# A minibinder against a phage head-tail connector protein

## The starting design

The target is a phage gp6-like head-tail connector protein from Brevibacillus, possibly one domain of it, and the binder is a 92-residue miniprotein. All structures and outcomes here are computed, and none has been confirmed by experiment.

Target sequence: MAMKLVVKPTQEPITLEEMKAYLRIDDNEFDDVIPSLIQAAVEHCEIYQNRAYITQAWEITFDHFPQSYIKIPKPPLQEVVGITFIDKDGNQIAWGPENYIVDNYSEPGRIVLAHGKTWPSVTLQPINGVRIQFVAGYGDPTDIPERVKQAIKIFVAHRFEFPESEDVPAVVYSLLRPTRISPL

Starting binder: QKKKSKKQRKQVFKAMIKFLLAMLMQDRGGDDDADSKKLKDDAQRITKEMEKGKFDPKAVVDAIKKYSKNPQDAEYLESLLDNAVASYESAQ

Computed backbone of the complex, before any changes:
């Protein structure tokens, strides 16, 4: 399984102004530093939880037709854009949504064959012949769990005060662990 | 599938359209020719208008037809666009 971020989030879970309020900063001296700290903290937390926070789109690939349901990484799963197969000759095979059912209630999300449907009768290219495009995340900043926002704020505050430190405060992990998704 | 708010559906729709445009650009392999640069410009224009609430599906169809490397890819991308638009409109 390989993964590629295709559509980046258009905003962050917390704003510059929210972070300045948390740090008790009321001027603009650090307006060019804090956004990069937010971005780094968000990336770290998303990797730790194996989640997507702000709405974003990914492509995942497999080498073979799945034997059962497919687990979709980076929950919450919002929507499946499509499923593409690439045959031995490099042709893209259309495979419509009538062929599968999406479960976005579970974390991780799942895809199964619809009743009475089968995988296409084609020989896949040797690698990455099964491609799944999906949209993931909680939504916009108002949809992000408060524990996640708090963890991000604590992480940013630590990096702001101790820019040379490689440590992450243990409380960040304590806040994130209850909703952490096991790696697929 | 889990029910989404009107705001969430709009966000998802925009992400799906950006994804389709990214797939179209990926299919050209990152070439540096005039058509690849024009595709990037068209994709940026479509995205900007969509963020302003001025989305026109025809602009995406035209880009797919103009820039797809073969008819099979164009047909597939158009089917994904049709599904995204139908899903978004039915939930309105």
């Amino acid at each position: 399984m390989a993964m590629k971020l295709v559509v980046k989030p258009t905003q962050e879970p917390i704003t510059l102004e929210e972070m300045k309020a948390y740090l008790r900063i009321d001027d603009n001296e650090f307006d060019d530093v804090i956004p990069s700290l937010i971005q780094a903290a968000v990336e770290h937390c998303e990797i730790y939880q194996n989640r997507a926070y702000i709405t974003q789109a990914w492509e995942i690939t497999f080498d073979h037709f799945p034997q059962s349901y497919i687990k979709i990484p980076k929950p919450p799963l919002q929507e499946v854009v499509g499923i593409t197969f690439i045959d031995k000759d490099g042709n893209q095979i259309a495979w419509g949504p009538e062929n599968y059912i999406v479960d976005n209630y579970s974390e991780p999300g799942r895809i199964v064959l619809a009743h009475g449907k089968t995988w296409p009768s084609v020989t896949l290219q040797p690698i990455n012949g099964v491609r799944i495009q999906f949209v993931a995340g909680y939504g916009d900043p108002t949809d992000i769990p408060e524990r996640v926002k708090q963890a991000i704020k604590i992480f940013v505050a630590h990096r702001f005060e101790f820019p040379e430190s490689e440590d992450v405060p243990a409380v960040v992990y304590s806040l994130l662990r209850p909703t952490r998704i096991s790696p697929l | 599938q889990k029910k989404k708010s009107k705001k969430q559906r709009k966000q998802v729709f925009k992400a799906m359209i950006k994804f389709l445009l990214a797939m179209l650009m990926q299919d050209r392999g990152g070439d540096d020719d005039a058509d690849s640069k024009k595709l990037k410009d068209d994709a940026q224009r479509i995205t900007k208008e969509m963020e302003k609430g001025k989305f026109d599906p025809k602009a995406v169809v035209d880009a797919i037809k103009k820039y797809s490397k073969n008819p099979q890819d164009a047909e597939y991308l158009e089917s994904l666009l049709d599904n995204a638009v139908a899903s978004y409109e039915s939930a309105q």

The binder lies mostly against the target's strands. Its N-terminal loop reaches target N104 and Y105, and its K4 forms a salt bridge with target E79. Along binder helix 1, K7 and Q11 meet the target loop around D140, while V12, A15, M16 and F19 cover a surface that includes target V7, A57, V81 and V135. Helix 4 adds Y76, L80 and N83, against target T84, V81 and P97 respectively.

Each candidate adds binder mutations to the working design, the best so far, and is compared with it.

## The edge of helix 4 and the N-terminal loop

Should D73S be adopted, the target is predicted to be held about equally tightly. Aspartate and serine both only graze target Q92 from helix 4, so the charge here seems to matter little. The working design stays as it is.

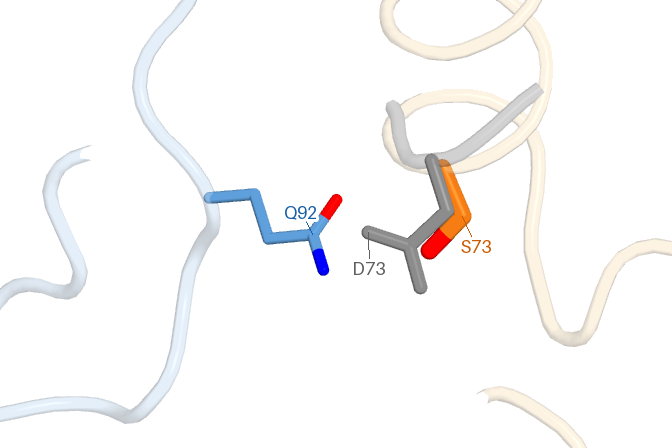
D73S beside target Q92, with the old side chain gray, the new one orange and target residues blue, as in all the close-ups. Dashes in these pictures mark polar contacts in a single prediction; a bond that most other predictions lack is treated as absent in the text.

The K4Y variant is expected to bind more strongly than the working design. In the N-terminal loop, lysine pairs with target E79 and hydrogen-bonds to the backbone of target Q78. Tyrosine gives up the salt bridge, bonds to the backbone of target L77 instead and still rests on Q78. A firm ring with a polar tip may be worth more here than an exposed ion pair. K4Y is carried forward.

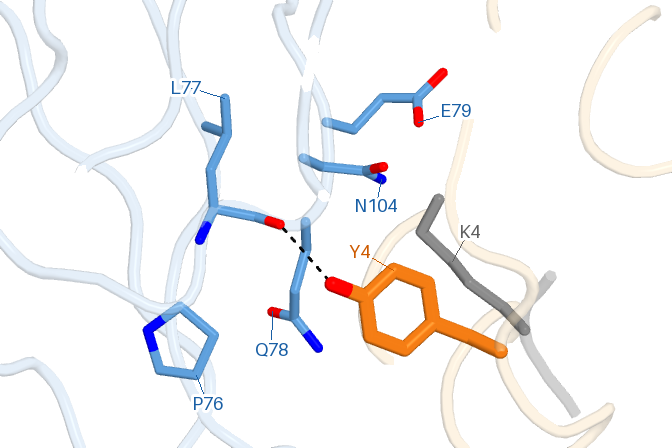
K4Y among target P76, L77, Q78, E79 and N104.

## The middle of helix 1 and its neighbors

If Q1S+A15Y+L20R is introduced, predicted binding weakens greatly. The binder lands in a different pose. Its Y15 lies against target R24, I25, D27 and F30, away from the V135 that alanine touches. Binder R20 pairs with target E161, and S1 loses the backbone bond to target Y105. Tyrosine may be too large for the original site, though no mutation is tested alone. The candidate is dropped.

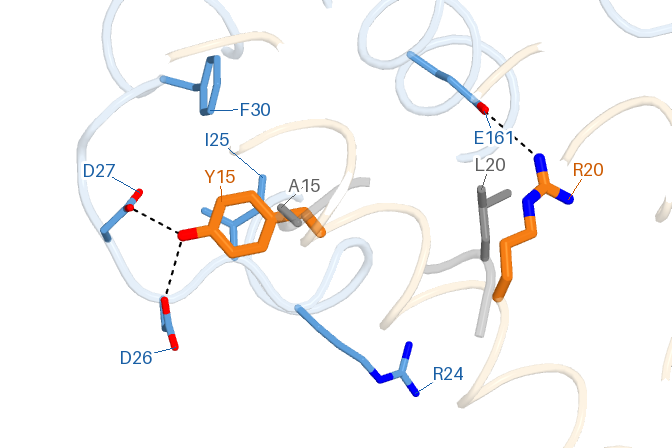
A15Y and L20R near target R24, I25, D26, D27, F30 and E161, with the old binder laid onto the new pose.

Once M16A+M23K+Q72N is made, the modelled binder grips the target far more tightly than the working design does. Binder M16 presses on target E79 and V81, whereas alanine only brushes them. Binder K23 trades methionine's contact with target Q133 for a salt bridge to target E59, despite the like charge of target R131 nearby. On helix 4, N72 hydrogen-bonds to target N91, where glutamine has no lasting partner. Less crowding and new polar pairings could both contribute, but their shares cannot be separated. All three mutations are kept.

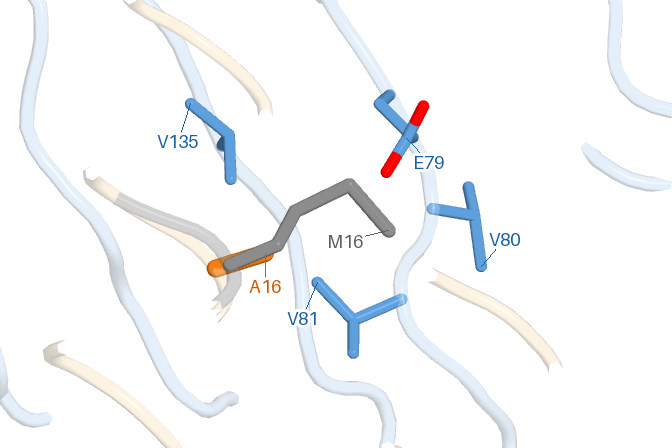
M16A facing target E79, V80, V81 and V135.

In the predictions, V12I+F19Q+S87M appears to compromise binding severely. No reliable pose emerges, so only the old contacts can guide us. Binder V12 sits on target Q78, E79 and V135, F19 spans target V6, A57, E59 and Q133, and S87 hydrogen-bonds to target E79. Losing the aromatic ring is a plausible cause, but so is added bulk at 12 or the lost hydroxyl at 87. The candidate is set aside.

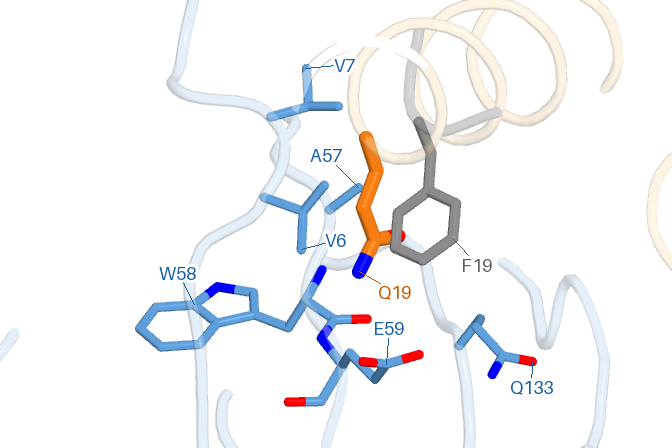
F19Q by target V6, V7, A57, W58, E59 and Q133, with the variant laid onto the earlier design's pose.

M25L, in helix 1, has a roughly neutral influence on predicted binding. Neither side chain keeps in touch with the target. A hydrogen bond from binder Q11 to target D140 disappears at no evident cost, and methionine stays.

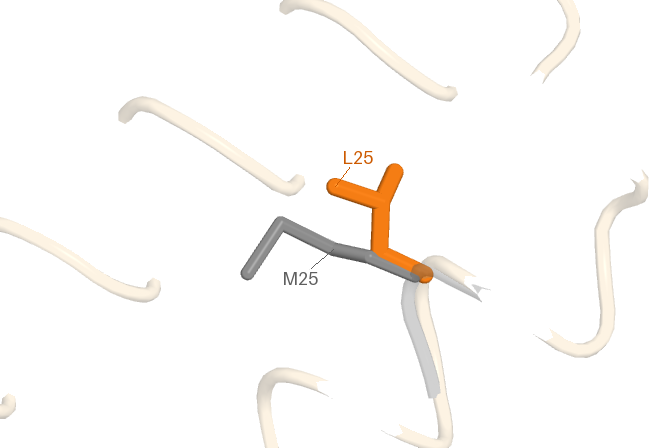
M25L, with no target residue close enough to be drawn.

## The N-terminal tip and the strand-facing surface

Should Q1G be adopted, the computed hold on the target remains about the same. Glycine loses glutamine's packing on target N104 but keeps the backbone hydrogen bond to target Y105, which needs no side chain. The bond from binder Q11 to target D140 again goes. The working design is unchanged.

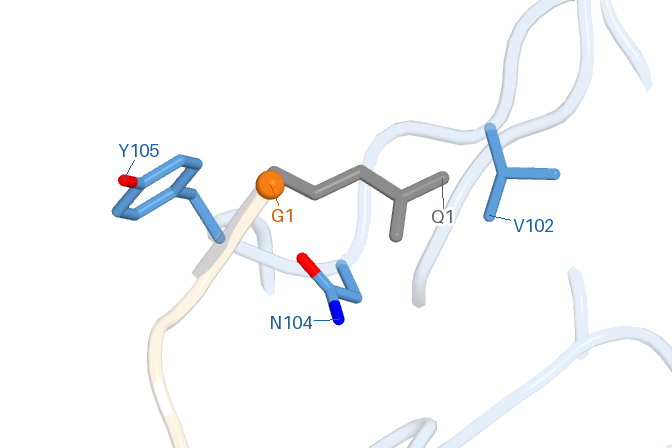
Q1G next to target V102, N104 and Y105.

The Q1I+K7H+Y76N variant is predicted to bind far more weakly than the working design. It has no dependable placement on the target. Histidine, mostly uncharged, is a poor substitute for binder K7 in the salt bridge with target D140, and asparagine lacks the broad ring that binder Y76 lays on target T84 and Q92. Either loss could matter, as could isoleucine at the tip. None is kept.

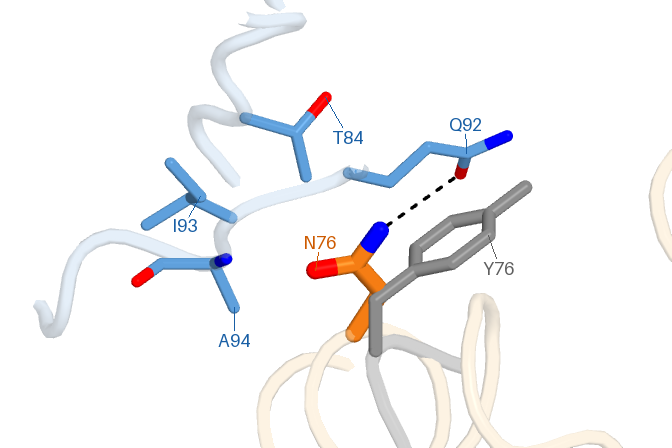
Y76N near target T84, Q92, I93 and A94.

If A16L is introduced, modelled binding weakens sharply. Leucine packs on target V81 and V135, which alanine scarcely reaches, yet contacts elsewhere suffer. Binder Q11 loses its bond to the backbone of target D140, F19 leaves target E59, and Y76 loses its bond to target Q92. The larger side chain probably props the helix away from the strands, which also fits the earlier gain when methionine is replaced. Alanine stays.

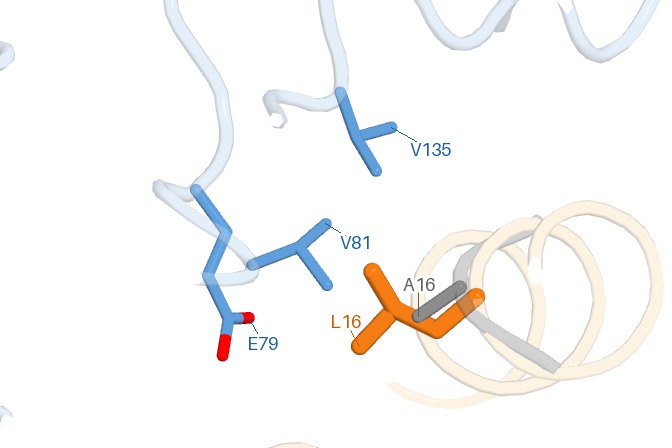
A16L against target E79, V81 and V135.

Once Q1I+F19Y+N83D is made, the expected grip is far looser than that of the working design. The prediction settles on no trustworthy pose. Binder N83 hydrogen-bonds to the backbone of target V81 and rests on target P97, and aspartate would lose the amide's ability to donate such a bond. Tyrosine also adds a hydroxyl at the closely packed position 19. The cause remains unresolved, and the candidate is dropped.

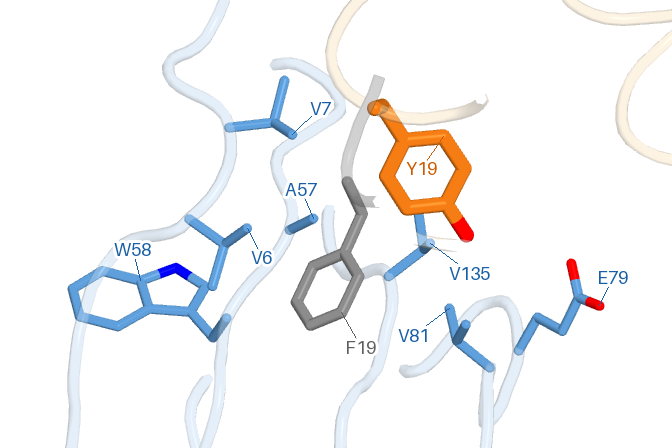
F19Y with target V6, V7, A57, W58, E79, V81 and V135.

## Along helix 1 and across to helix 4

According to the modelling, Q1S+A15T+Q26E appears to boost binding. Where binder A15 packs only on target V135, threonine also reaches target V7, T55, Q56 and A57, apparently filling space where the much larger tyrosine may not fit. Binder E26 turns a glancing contact with target K4 into a salt bridge, although target E59 is close. Binder S1 only skims target Y105, while Q11 gains contacts with target T55 and G139. No single mutation can claim the gain, and all three join the working design.

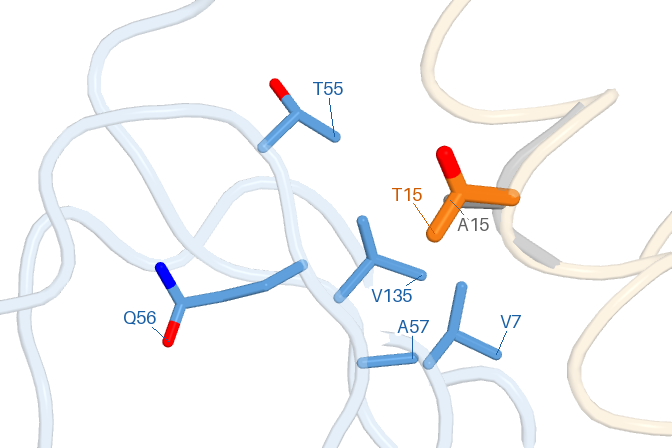
A15T among target V7, T55, Q56, A57 and V135.

Y4F+F19E+L80F, within the binding region, strongly disfavors predicted binding. No credible pose is found. Phenylalanine at 4 lacks the hydroxyl that probably bonds to target L77, and glutamate at 19 would put a negative charge beside target E59. Phenylalanine at 80 may overfill the space that leucine occupies on target V81, G82, T84 and Q133. Any of these could be responsible, and none is retained.

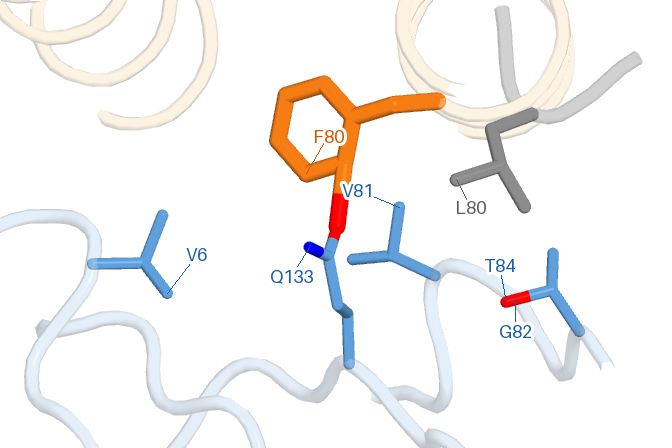
L80F over target V6, V81, G82, T84 and Q133.

Should K18Y+F19Y+Y76H be adopted, the target is expected to be held more weakly. Binder Y18 rests on target V7 as lysine does. Binder Y19 keeps most of phenylalanine's packing and hydrogen-bonds to target E59, so tyrosine there need not abolish the pose. Binder H76 bonds to target T84, and other new bonds form to target Q92. However, binder N72 loses its bond to target N91, and L80 slips off target T84 and Q133. The new bonds may not repay these losses, but the contacts single out no mutation. The working design stands.

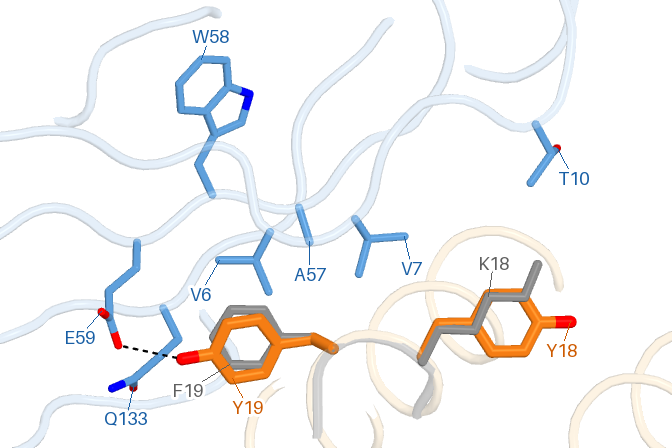
F19Y and K18Y near target V6, V7, T10, A57, W58, E59 and Q133.

The K23G variant is predicted to show much weaker binding than the working design. Glycine removes the salt bridge to target E59 and offers no steady contact in return. Bonds from binder Q11 to target G139 and from N72 to target N91 also vanish. The charge pair is probably important, although glycine may also destabilize helix 1. Lysine stays.

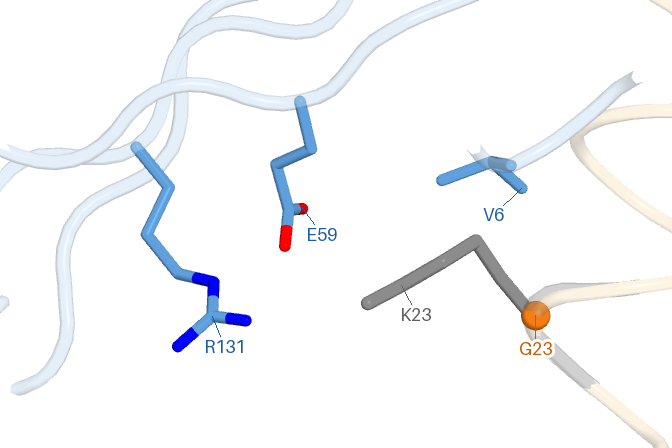
K23G beside target V6, E59 and R131.

If Q8R is introduced, computed binding stays about the same. Arginine keeps glutamine's bond to the backbone of target Y138, adds a salt bridge with target D143 and reaches target Q78 and G139. The contacts do not explain why this brings no gain. Glutamine is retained.

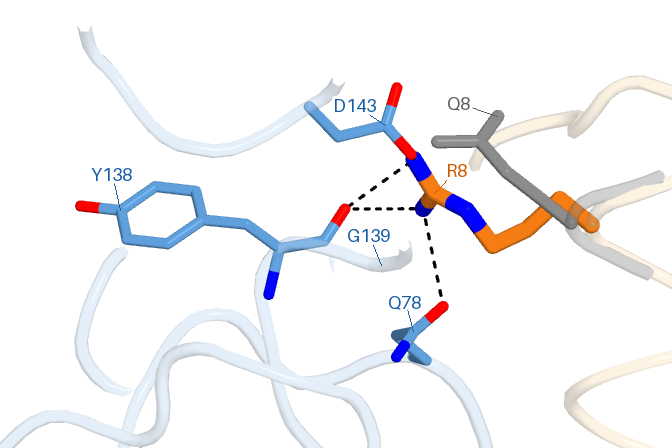
Q8R among target Q78, Y138, G139 and D143.

## The final design

The best design overall carries Q1S+K4Y+A15T+M16A+M23K+Q26E+Q72N. It has a confidently modelled interface and is predicted to bind far better than the starting design.

Final binder: SKKYSKKQRKQVFKTAIKFLLAKLMEDRGGDDDADSKKLKDDAQRITKEMEKGKFDPKAVVDAIKKYSKNPNDAEYLESLLDNAVASYESAQ

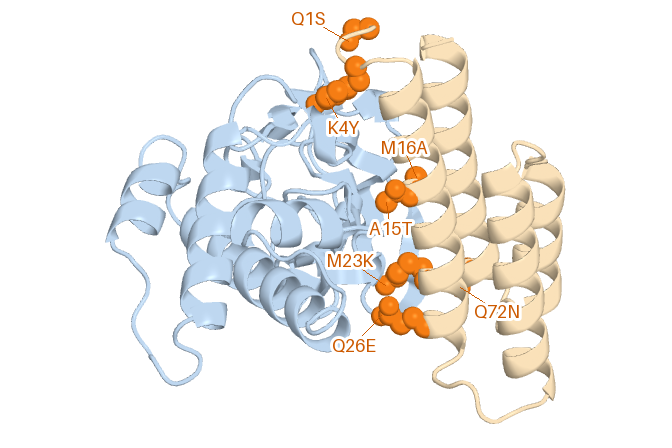
The final complex, with the target pale blue, the binder pale orange and side chains that differ from the start shown as orange spheres.

## What the target wants

The predictions favor a close fit between binder helix 1 and the target's strands. That means valine at 12, a modest side chain such as threonine at 15, alanine at 16 and phenylalanine at 19. Lysine at 23, facing target E59, and tyrosine at 4, by target L77 and Q78, have support from single mutations, as does alanine at 16.

Around this center, the favored design pairs binder K7 with target D140 and E26 with target K4, and sets Q11 against target T55 and G139. Helix 4 supplies packing from Y76 and L80 and hydrogen bonds from N72, N83 and S87. Evidence for these positions, and for 12, 15 and 19, comes from contacts and combined mutations, so it is less certain.

The modelling argues against leucine at 16 and glycine at 23, and more tentatively against a large ring at 15 or a polar replacement at 19. The single substitutions at 1, 8, 25 and 73 make little predicted difference. Extra contacts alone do not ensure better predicted binding, especially when they displace existing ones.